# Side-chain replacements in a minibinder against a DUF4325 protein

The target is a DUF4325 domain-containing protein from Pseudomonadota, possibly a single domain of it.

Target sequence: MSNKVICIAKNYSDTPAGRYYSDGSFSGERFREEFLYPALKDNEHVEINLDGTLGLGSSFLEEAFGGLIREKGMCLDDIKMKLEIISQRAVYKNRIWEYLEEAQLEKDR

Starting binder sequence: QIVISTEKASGLLRNLLEDLFPDRPGAKERIREAMARFRERFPGPSPEDEVLRGIREAIEALQ

Computed backbone of the complex, before any changes:
């Protein structure tokens, strides 16, 4: 069925940073609202490629991905079935899944 | 000369500050204030060497 691939460095910014819209033009909130969440809504599978960026900060990653659960109301099990993270740096992939798990735990409290 | 936009320069600084000053009480506010001062200092595209110097100075100011 439908698949979507988003390369952050090419389709968004090679220097994404900040949490909210007020932090800059390429924040985690904007990425979630304008790219990530729409893609997850409209497609069965979404791949997010992190390679090519000049670094990924905790505010960006937590807001973009943890915000899927905290702000958009998705659940972790659905995200696991739909979302794949492509990264040569395993640390970023691991942080994203940790943020998602933490957001789900907070939602369940 | 290589010129860097304010947006790219700000992103580089924020990523460095978040790596150097992990999520501790007050860190978010200090980073926000540092970013505001940095954007005031570099409101438009600026030479790379000036931006790098500004980044080092912004980091030192938070020590």
């Amino acid at each position: 069925m439908s698949n979507k691939v988003i390369c952050i460095a090419k389709n968004y910014s090679d220097t994404p940073a900040g949490r909210y819209y007020s932090d800059g033009s390429f924040s985690g909130e904007r990425f979630r609202e304008e790219f990530l969440y729409p893609a997850l809504k409209d497609n069965e599978h979404v791949e997010i490629n992190l390679d090519g960026t000049l670094g990924l900060g905790s505010s960006f990653l937590e807001e973009a991905f943890g915000g899927l659960i905290r702000e958009k109301g998705m659940c972790l099990d659905d995200i696991k079935m739909k979302l794949e993270i492509i990264s040569q740096r395993a640390v970023y992939k691991n942080r994203i899944w940790e943020y998602l798990e933490e957001a789900q735990l907070e939602k369940d409290r | 000369q290589i010129v860097i936009s304010t947006e790219k320069a700000s992103g580089l600084l924020r990523n460095l500050l978040e790596d150097l000053f992990p999520d501790r009480p007050g860190a978010k506010e200090r980073i926000r204030e540092a970013m505001a001062r940095f954007r005031e200092r570099f409101p438009g595209p600026s030479p790379e060497d000036e931006v790098l110097r500004g980044i080092r100075e912004a980091i030192e100011a938070l020590q």

Nothing here has been measured at the bench: the structures and the outcomes are all computed predictions.

## Around target Asp14, Asp23 and Ser25

The first variant is R39N, in helix 2 of the binder, where Arg39 only grazes target Asp23. It is a poorer predicted binder than the starting design, which remains the parent sequence, meaning the best design so far and the one each variant is made from. The Asn39 variant cannot be placed reliably on the target. A long, positive side chain may help near an acidic residue even with little direct contact.

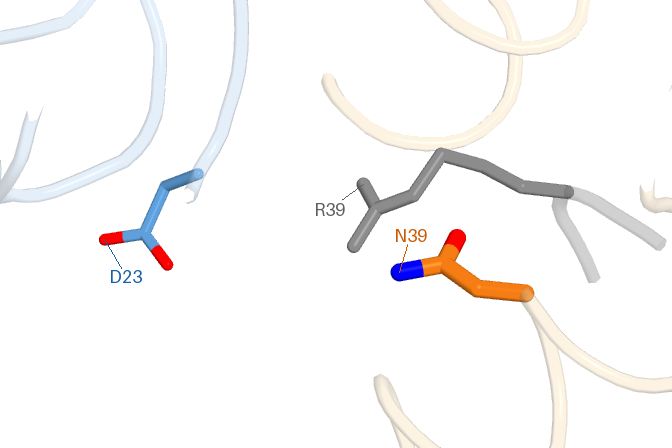
R39N beside target Asp23, with the old side chain in gray, the new one in orange and the target in blue. Each close-up shows one of several predicted models, with close polar atoms joined by dashes; the text follows the consensus of the predictions, so the two can differ.

E7D shortens a side chain in binder helix 1. Glu7 hydrogen bonds to both the backbone and the side chain of target Ser25, and rests against that residue and Phe26. Computed binding goes down, and no trustworthy arrangement of the two chains emerges. Since aspartate keeps the charge and is one methylene shorter, lost reach is a plausible cause.

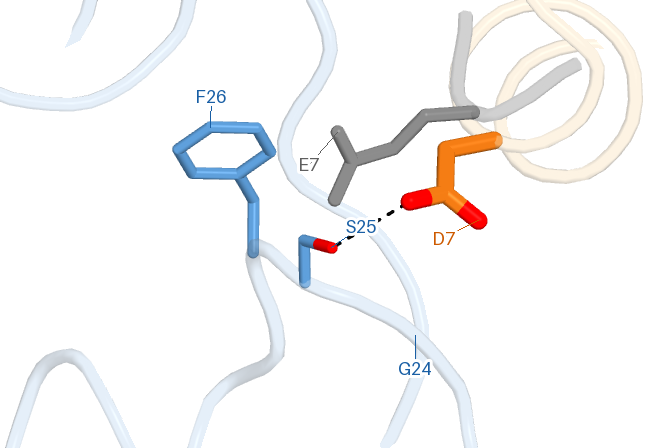
E7D with target Gly24, Ser25 and Phe26.

Next door, K8T replaces a lysine that forms a salt bridge with target Asp14 and leans on Thr15. The replacement is predicted to weaken binding. The complex is too uncertain to assign contacts to Thr8, but a short, neutral side chain cannot keep the salt bridge, and its beta branch may also suit the helix less well.

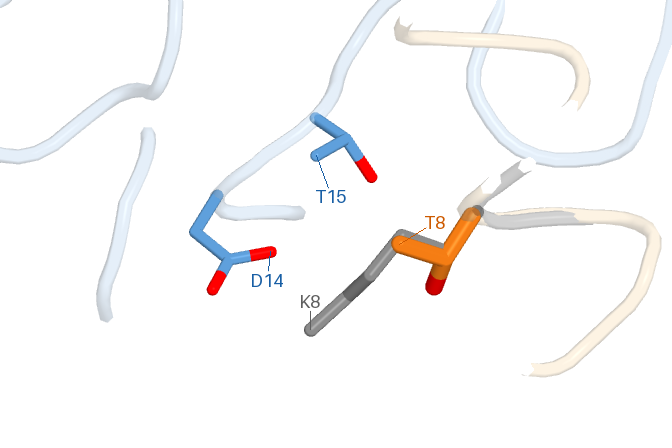
K8T with target Asp14 and Thr15.

## Helix 1 and the target loop from Thr15 to Phe26

G11Y puts a large ring where binder Gly11 makes only glancing contact with target Thr15 and Ala17. Predicted binding is about unchanged, so the parent sequence keeps its glycine. The binder docks differently in this variant, with Tyr11 just brushing target Asp23 and Ser59. The ring may be accommodated by that shift without finding a useful contact of its own.

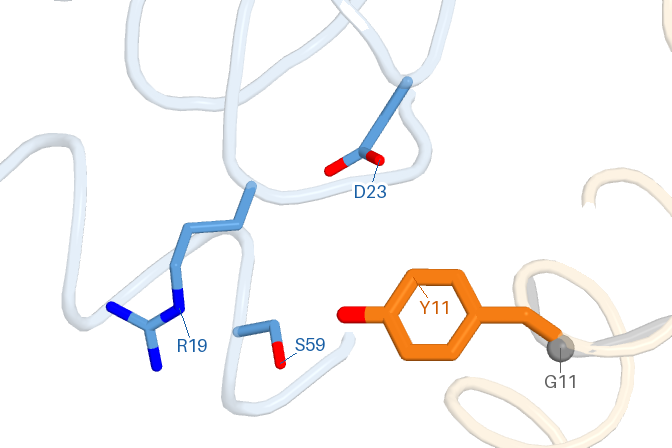
G11Y with target Arg19, Asp23 and Ser59, the old binder superimposed on the new pose.

Binder Asn15 hydrogen bonds to the backbone of target Pro16, and N15T exchanges its amide for a hydroxyl on a branched side chain. By the model, this variant is less likely to bind, and its position on the target is unresolved. A bond to the backbone requires a particular distance and angle, which threonine probably cannot supply from here.

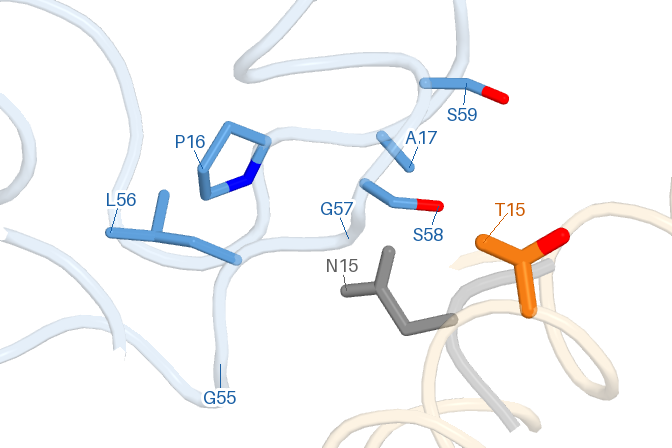
N15T with target Pro16, Ala17 and the stretch from Gly55 to Ser59.

R14Y replaces binder Arg14, which lies across target Ala17, Gly18 and Asp23 and forms a salt bridge with the last of these. Computed binding holds roughly level, and the replacement is not kept. Tyr14 still covers Ala17 and Gly18, but the salt bridge is gone, as is the bond from binder Glu7 to the target Ser25 backbone. This suggests that a positive charge at position 14 is dispensable.

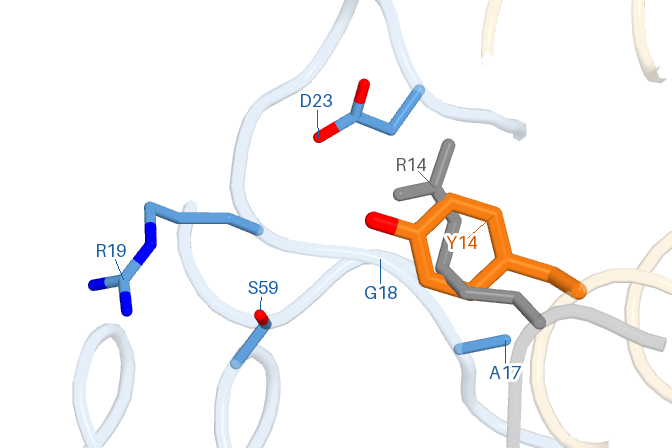
R14Y with target Ala17, Gly18, Arg19, Asp23 and Ser59.

With E7V, a small hydrophobic residue takes the place of the glutamate that bonds to target Ser25 and touches Phe26. The result is a poorer predicted binder, with no dependable docking geometry. Valine's side chain cannot form hydrogen bonds, and it is probably too short to compensate against the target's phenyl ring.

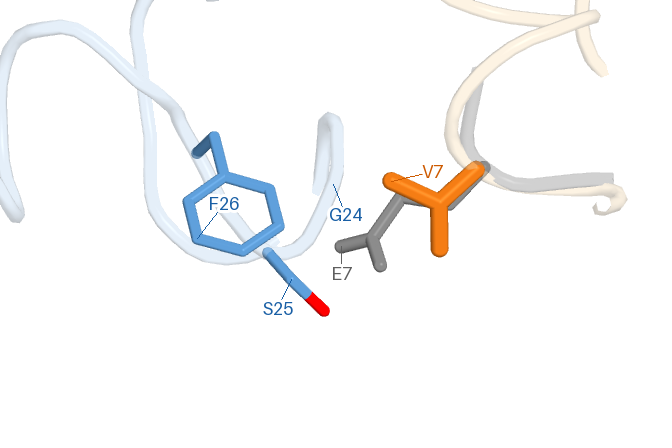
E7V with target Gly24, Ser25 and Phe26, the variant superimposed on the parent's pose.

R14F places a plain benzene ring where the parent's arginine meets target Ala17, Gly18 and Asp23. This is predicted to weaken binding, and the model gives no reliable view of the new contacts. Phenylalanine differs from tyrosine only by a hydroxyl, so a ring at this site may need some polar character, although the contacts do not establish that.

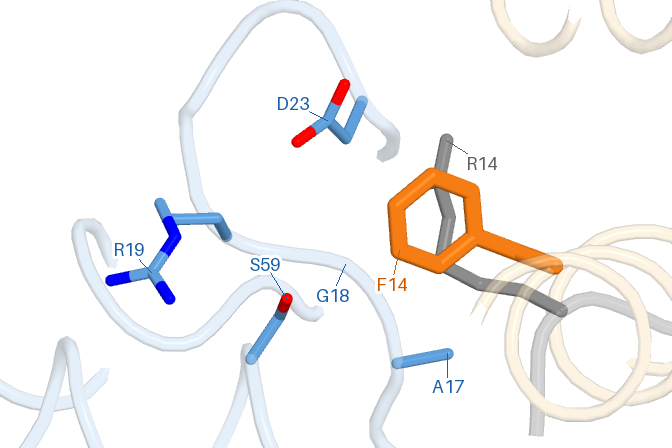
R14F with target Ala17, Gly18, Arg19, Asp23 and Ser59.

R14P exchanges the same arginine, with its packing and its salt bridge to target Asp23, for proline. Computed binding falls, and the binder finds no well-defined seat. Proline lacks the backbone NH that a helix uses for hydrogen bonding, so distortion of helix 1 is a likely contributor.

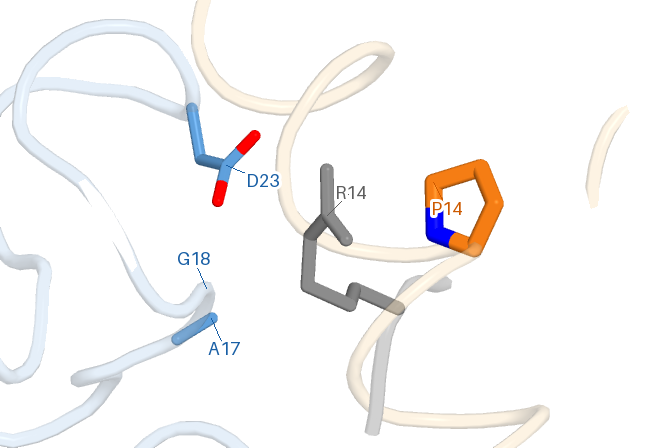
R14P with target Ala17, Gly18 and Asp23.

N15R brings a long, charged side chain to the binder position that bonds to the backbone of target Pro16. The model makes this variant less likely to bind and leaves its placement in doubt. Taken together with threonine, the result suggests that the site favors the size and hydrogen-bonding geometry of asparagine over polarity in general.

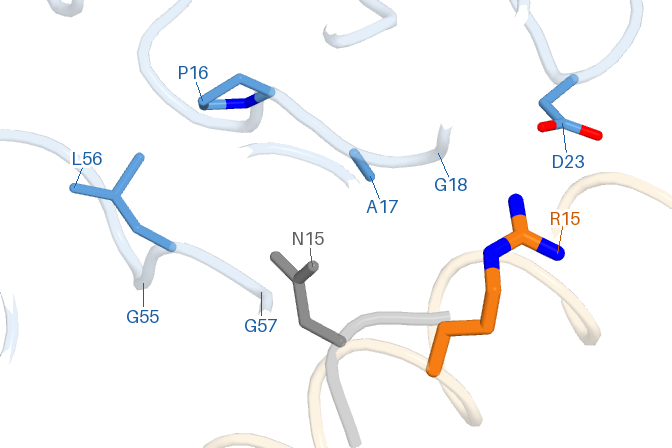
N15R with target Pro16 to Gly18, Asp23 and Gly55 to Gly57.

In R14V, valine stands in for the arginine spanning target Ala17, Gly18 and Asp23. Predicted binding is much the same, and the parent sequence stays. The modelled complex is uncertain, however, so the tie is weak evidence that valine fits. No contacts explain why it fares better than phenylalanine.

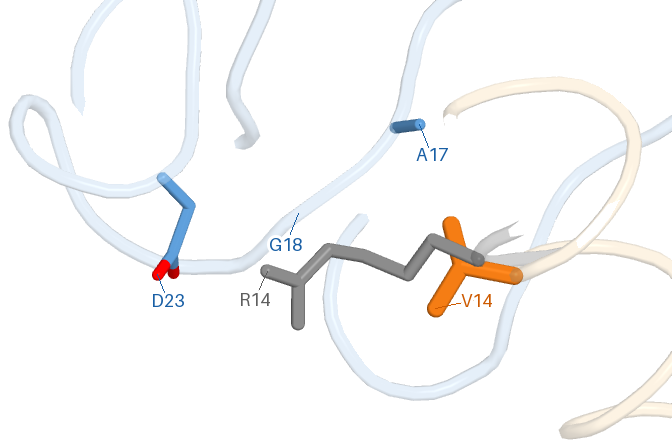
R14V with target Ala17, Gly18 and Asp23.

E7W swaps the glutamate at target Ser25 and Phe26 for the largest aromatic side chain. The variant is a poorer predicted binder, and there is no credible bound structure from which to read its contacts. Tryptophan could in principle stack on Phe26, but any such gain apparently does not make up for the missing carboxylate.

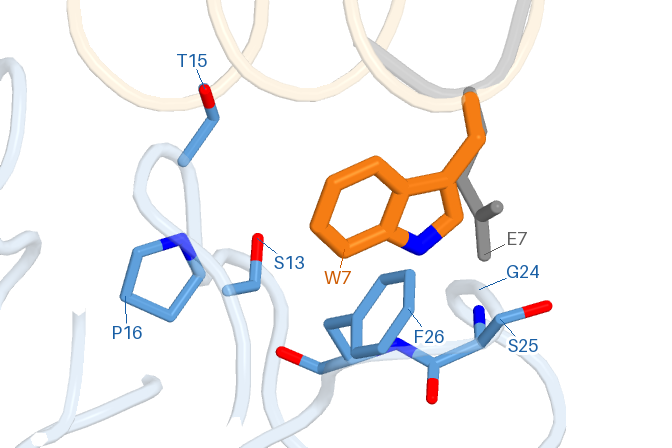
E7W superimposed on the parent's pose, with target residues including Thr15, Pro16, Ser25 and Phe26.

E7R reverses the charge of that same partner of target Ser25 and Phe26 while keeping a long, flexible chain. Computed binding drops, with the binder's orientation left unsettled. Arginine donates hydrogen bonds where glutamate accepts them, so it probably cannot engage Ser25 in the same way.

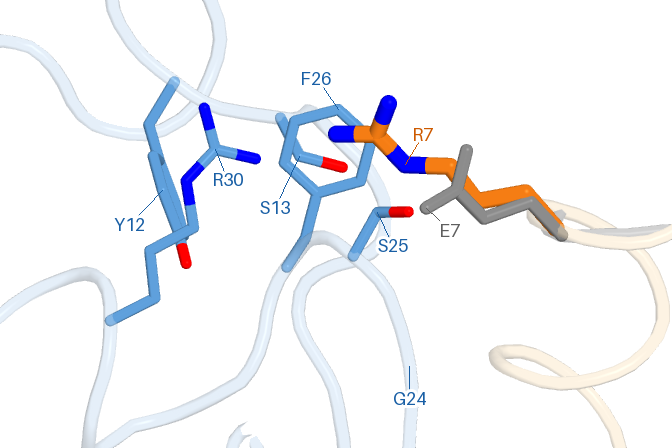
E7R superimposed on the parent's pose, with target residues including Tyr12, Ser25, Phe26 and Arg30.

R14W sets an indole in place of the arginine that covers target Ala17 and Gly18 and pairs with Asp23. This variant is a far better predicted binder and becomes the parent sequence. Trp14 lies against all three target residues, and binder Arg32, on helix 2, now makes a salt bridge to Asp23. Binder Glu7 gives up a hydrogen bond to target Ser25 and its contact with Phe26.

A reasonable reading is that the small alanine and glycine leave a surface that a broad, flat ring covers well, while another arginine takes over the charge pairing. Aromaticity alone cannot be the explanation, given the tyrosine and phenylalanine results. The indole's greater area, and perhaps its polar NH, may make the difference.

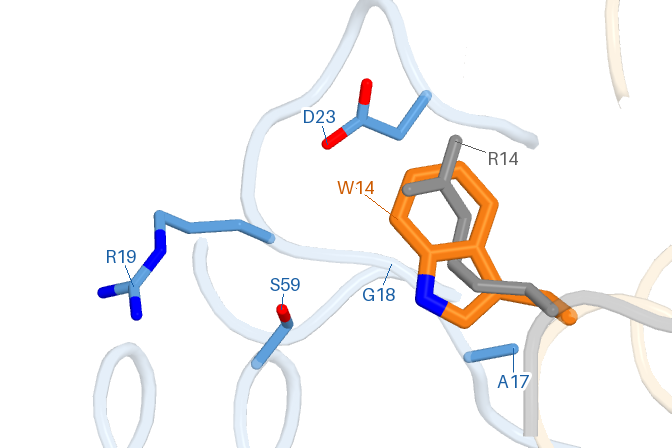
R14W with target Ala17, Gly18, Arg19, Asp23 and Ser59.

## Helix 2 near target Ser58 and Ser59

K28E, made with Trp14 in place, reverses the charge of a helix 2 lysine that only skims target Ser58 and Ser59. The replacement is predicted to strengthen binding and is carried forward. Glu28 rests against target Arg19, forms a salt bridge with it and hydrogen bonds to Ser59. The likely reason is charge complementarity: lysine offered a positive group near a positive target residue, whereas a carboxylate can engage both the arginine and the serine hydroxyl.

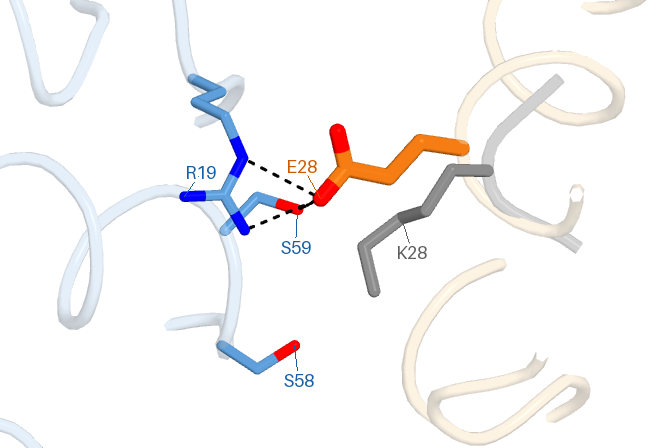
K28E with target Arg19, Ser58 and Ser59.

## The binder's N-terminal end and helix 2

E7R comes up again, now in a parent sequence carrying R14W/K28E, where Glu7 is modelled touching target Ser25 and hydrogen bonding to it. Computed binding goes down. This time the new contacts can be read: Arg7 lies against target Phe26 but makes no bond to Ser25. That supports the inference that contact with the ring is no substitute for glutamate's polar interaction.

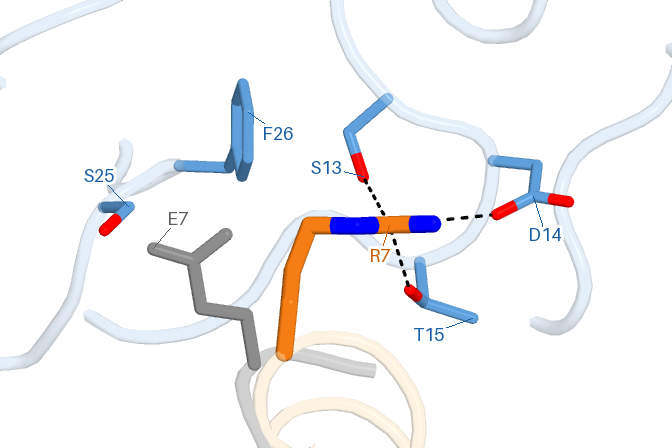
E7R with target Ser13, Asp14, Thr15, Ser25 and Phe26.

S5P alters a binder loop residue just ahead of helix 1 that has no consistent contact with the target. Predicted binding stays about where it was, and serine is retained. Pro5 makes no lasting contact either. Unlike position 14, this site lies outside both the helix and the interface, which may be why it tolerates proline.

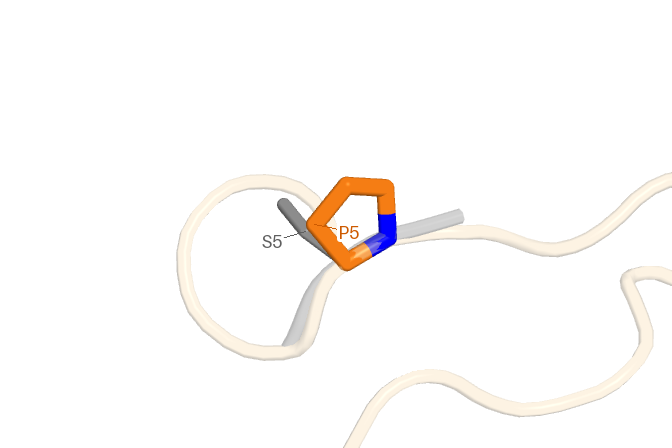
S5P, with no target residue near enough to be drawn.

M35A trims a methionine in binder helix 2 that likewise has no stable contact with the target. By the model, the variant is more likely to bind, and the replacement is kept. Ala35 does not engage the target itself, but binder Trp14 gains contact with target Ser59, and binder Arg32 now nestles against target Asp23. Removing bulk may let these side chains settle closer to the target, and alanine suits a helix well, but this indirect mechanism is an inference.

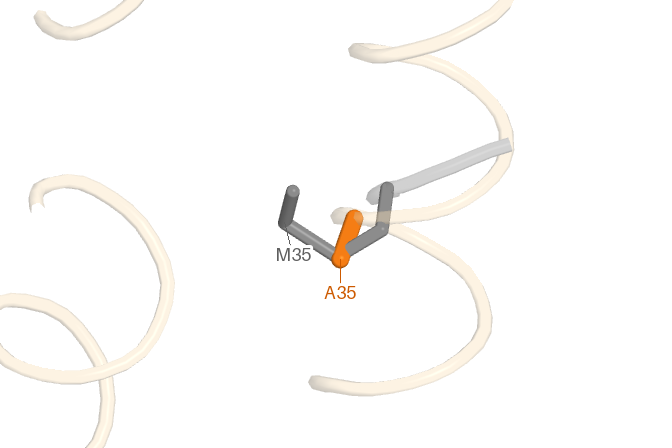
M35A, with no target residue within drawing range.

## The interface as a whole

The best design overall carries R14W/K28E/M35A. It is a far better predicted binder than the starting design, and its interface is modelled with confidence.

Final binder sequence: QIVISTEKASGLLWNLLEDLFPDRPGAEERIREAAARFRERFPGPSPEDEVLRGIREAIEALQ

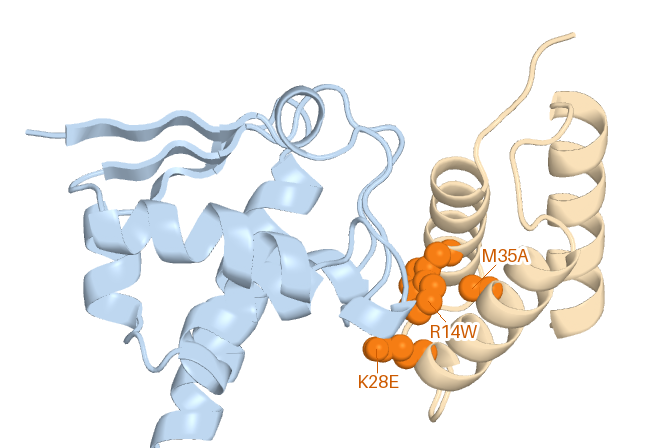
The whole final complex, with the target in pale blue, the binder in pale orange and the side chains changed by R14W/K28E/M35A as orange spheres.

The predictions favor a binder that covers target Ala17 and Gly18 with a broad ring and surrounds it with well-placed polar groups. Tryptophan at binder position 14 supplies the ring and also reaches target Asp23 and Ser59. Elsewhere on helix 1, the model prefers glutamate at position 7, bonding to the target Ser25 backbone, and asparagine at position 15, bonding to the backbone of target Pro16 and Gly55. Binder Leu12 lies against target Thr15 and Leu54, and binder Glu18 hydrogen bonds to target Ser58 and Ser59, although no variant tests either position.

On helix 2, the predictions favor charges that complement the target: Glu28 facing target Arg19, and Arg32 and Arg39 facing target Asp23. Binder Arg39 bonds to that aspartate's backbone. The untested Arg32 makes the salt bridge and touches target Tyr20, though it also sits near the like charge of target Arg19. Alanine is preferred to methionine at binder position 35, even without a direct contact.

The changes to avoid in the binder, by the model, are proline or phenylalanine at position 14, threonine or arginine at 15, lysine at 28, asparagine at 39, and shorter, hydrophobic or positive replacements for Glu7. Lysine is also favored over threonine at position 8 in the starting design, although its salt bridge to target Asp14 is not among the final contacts.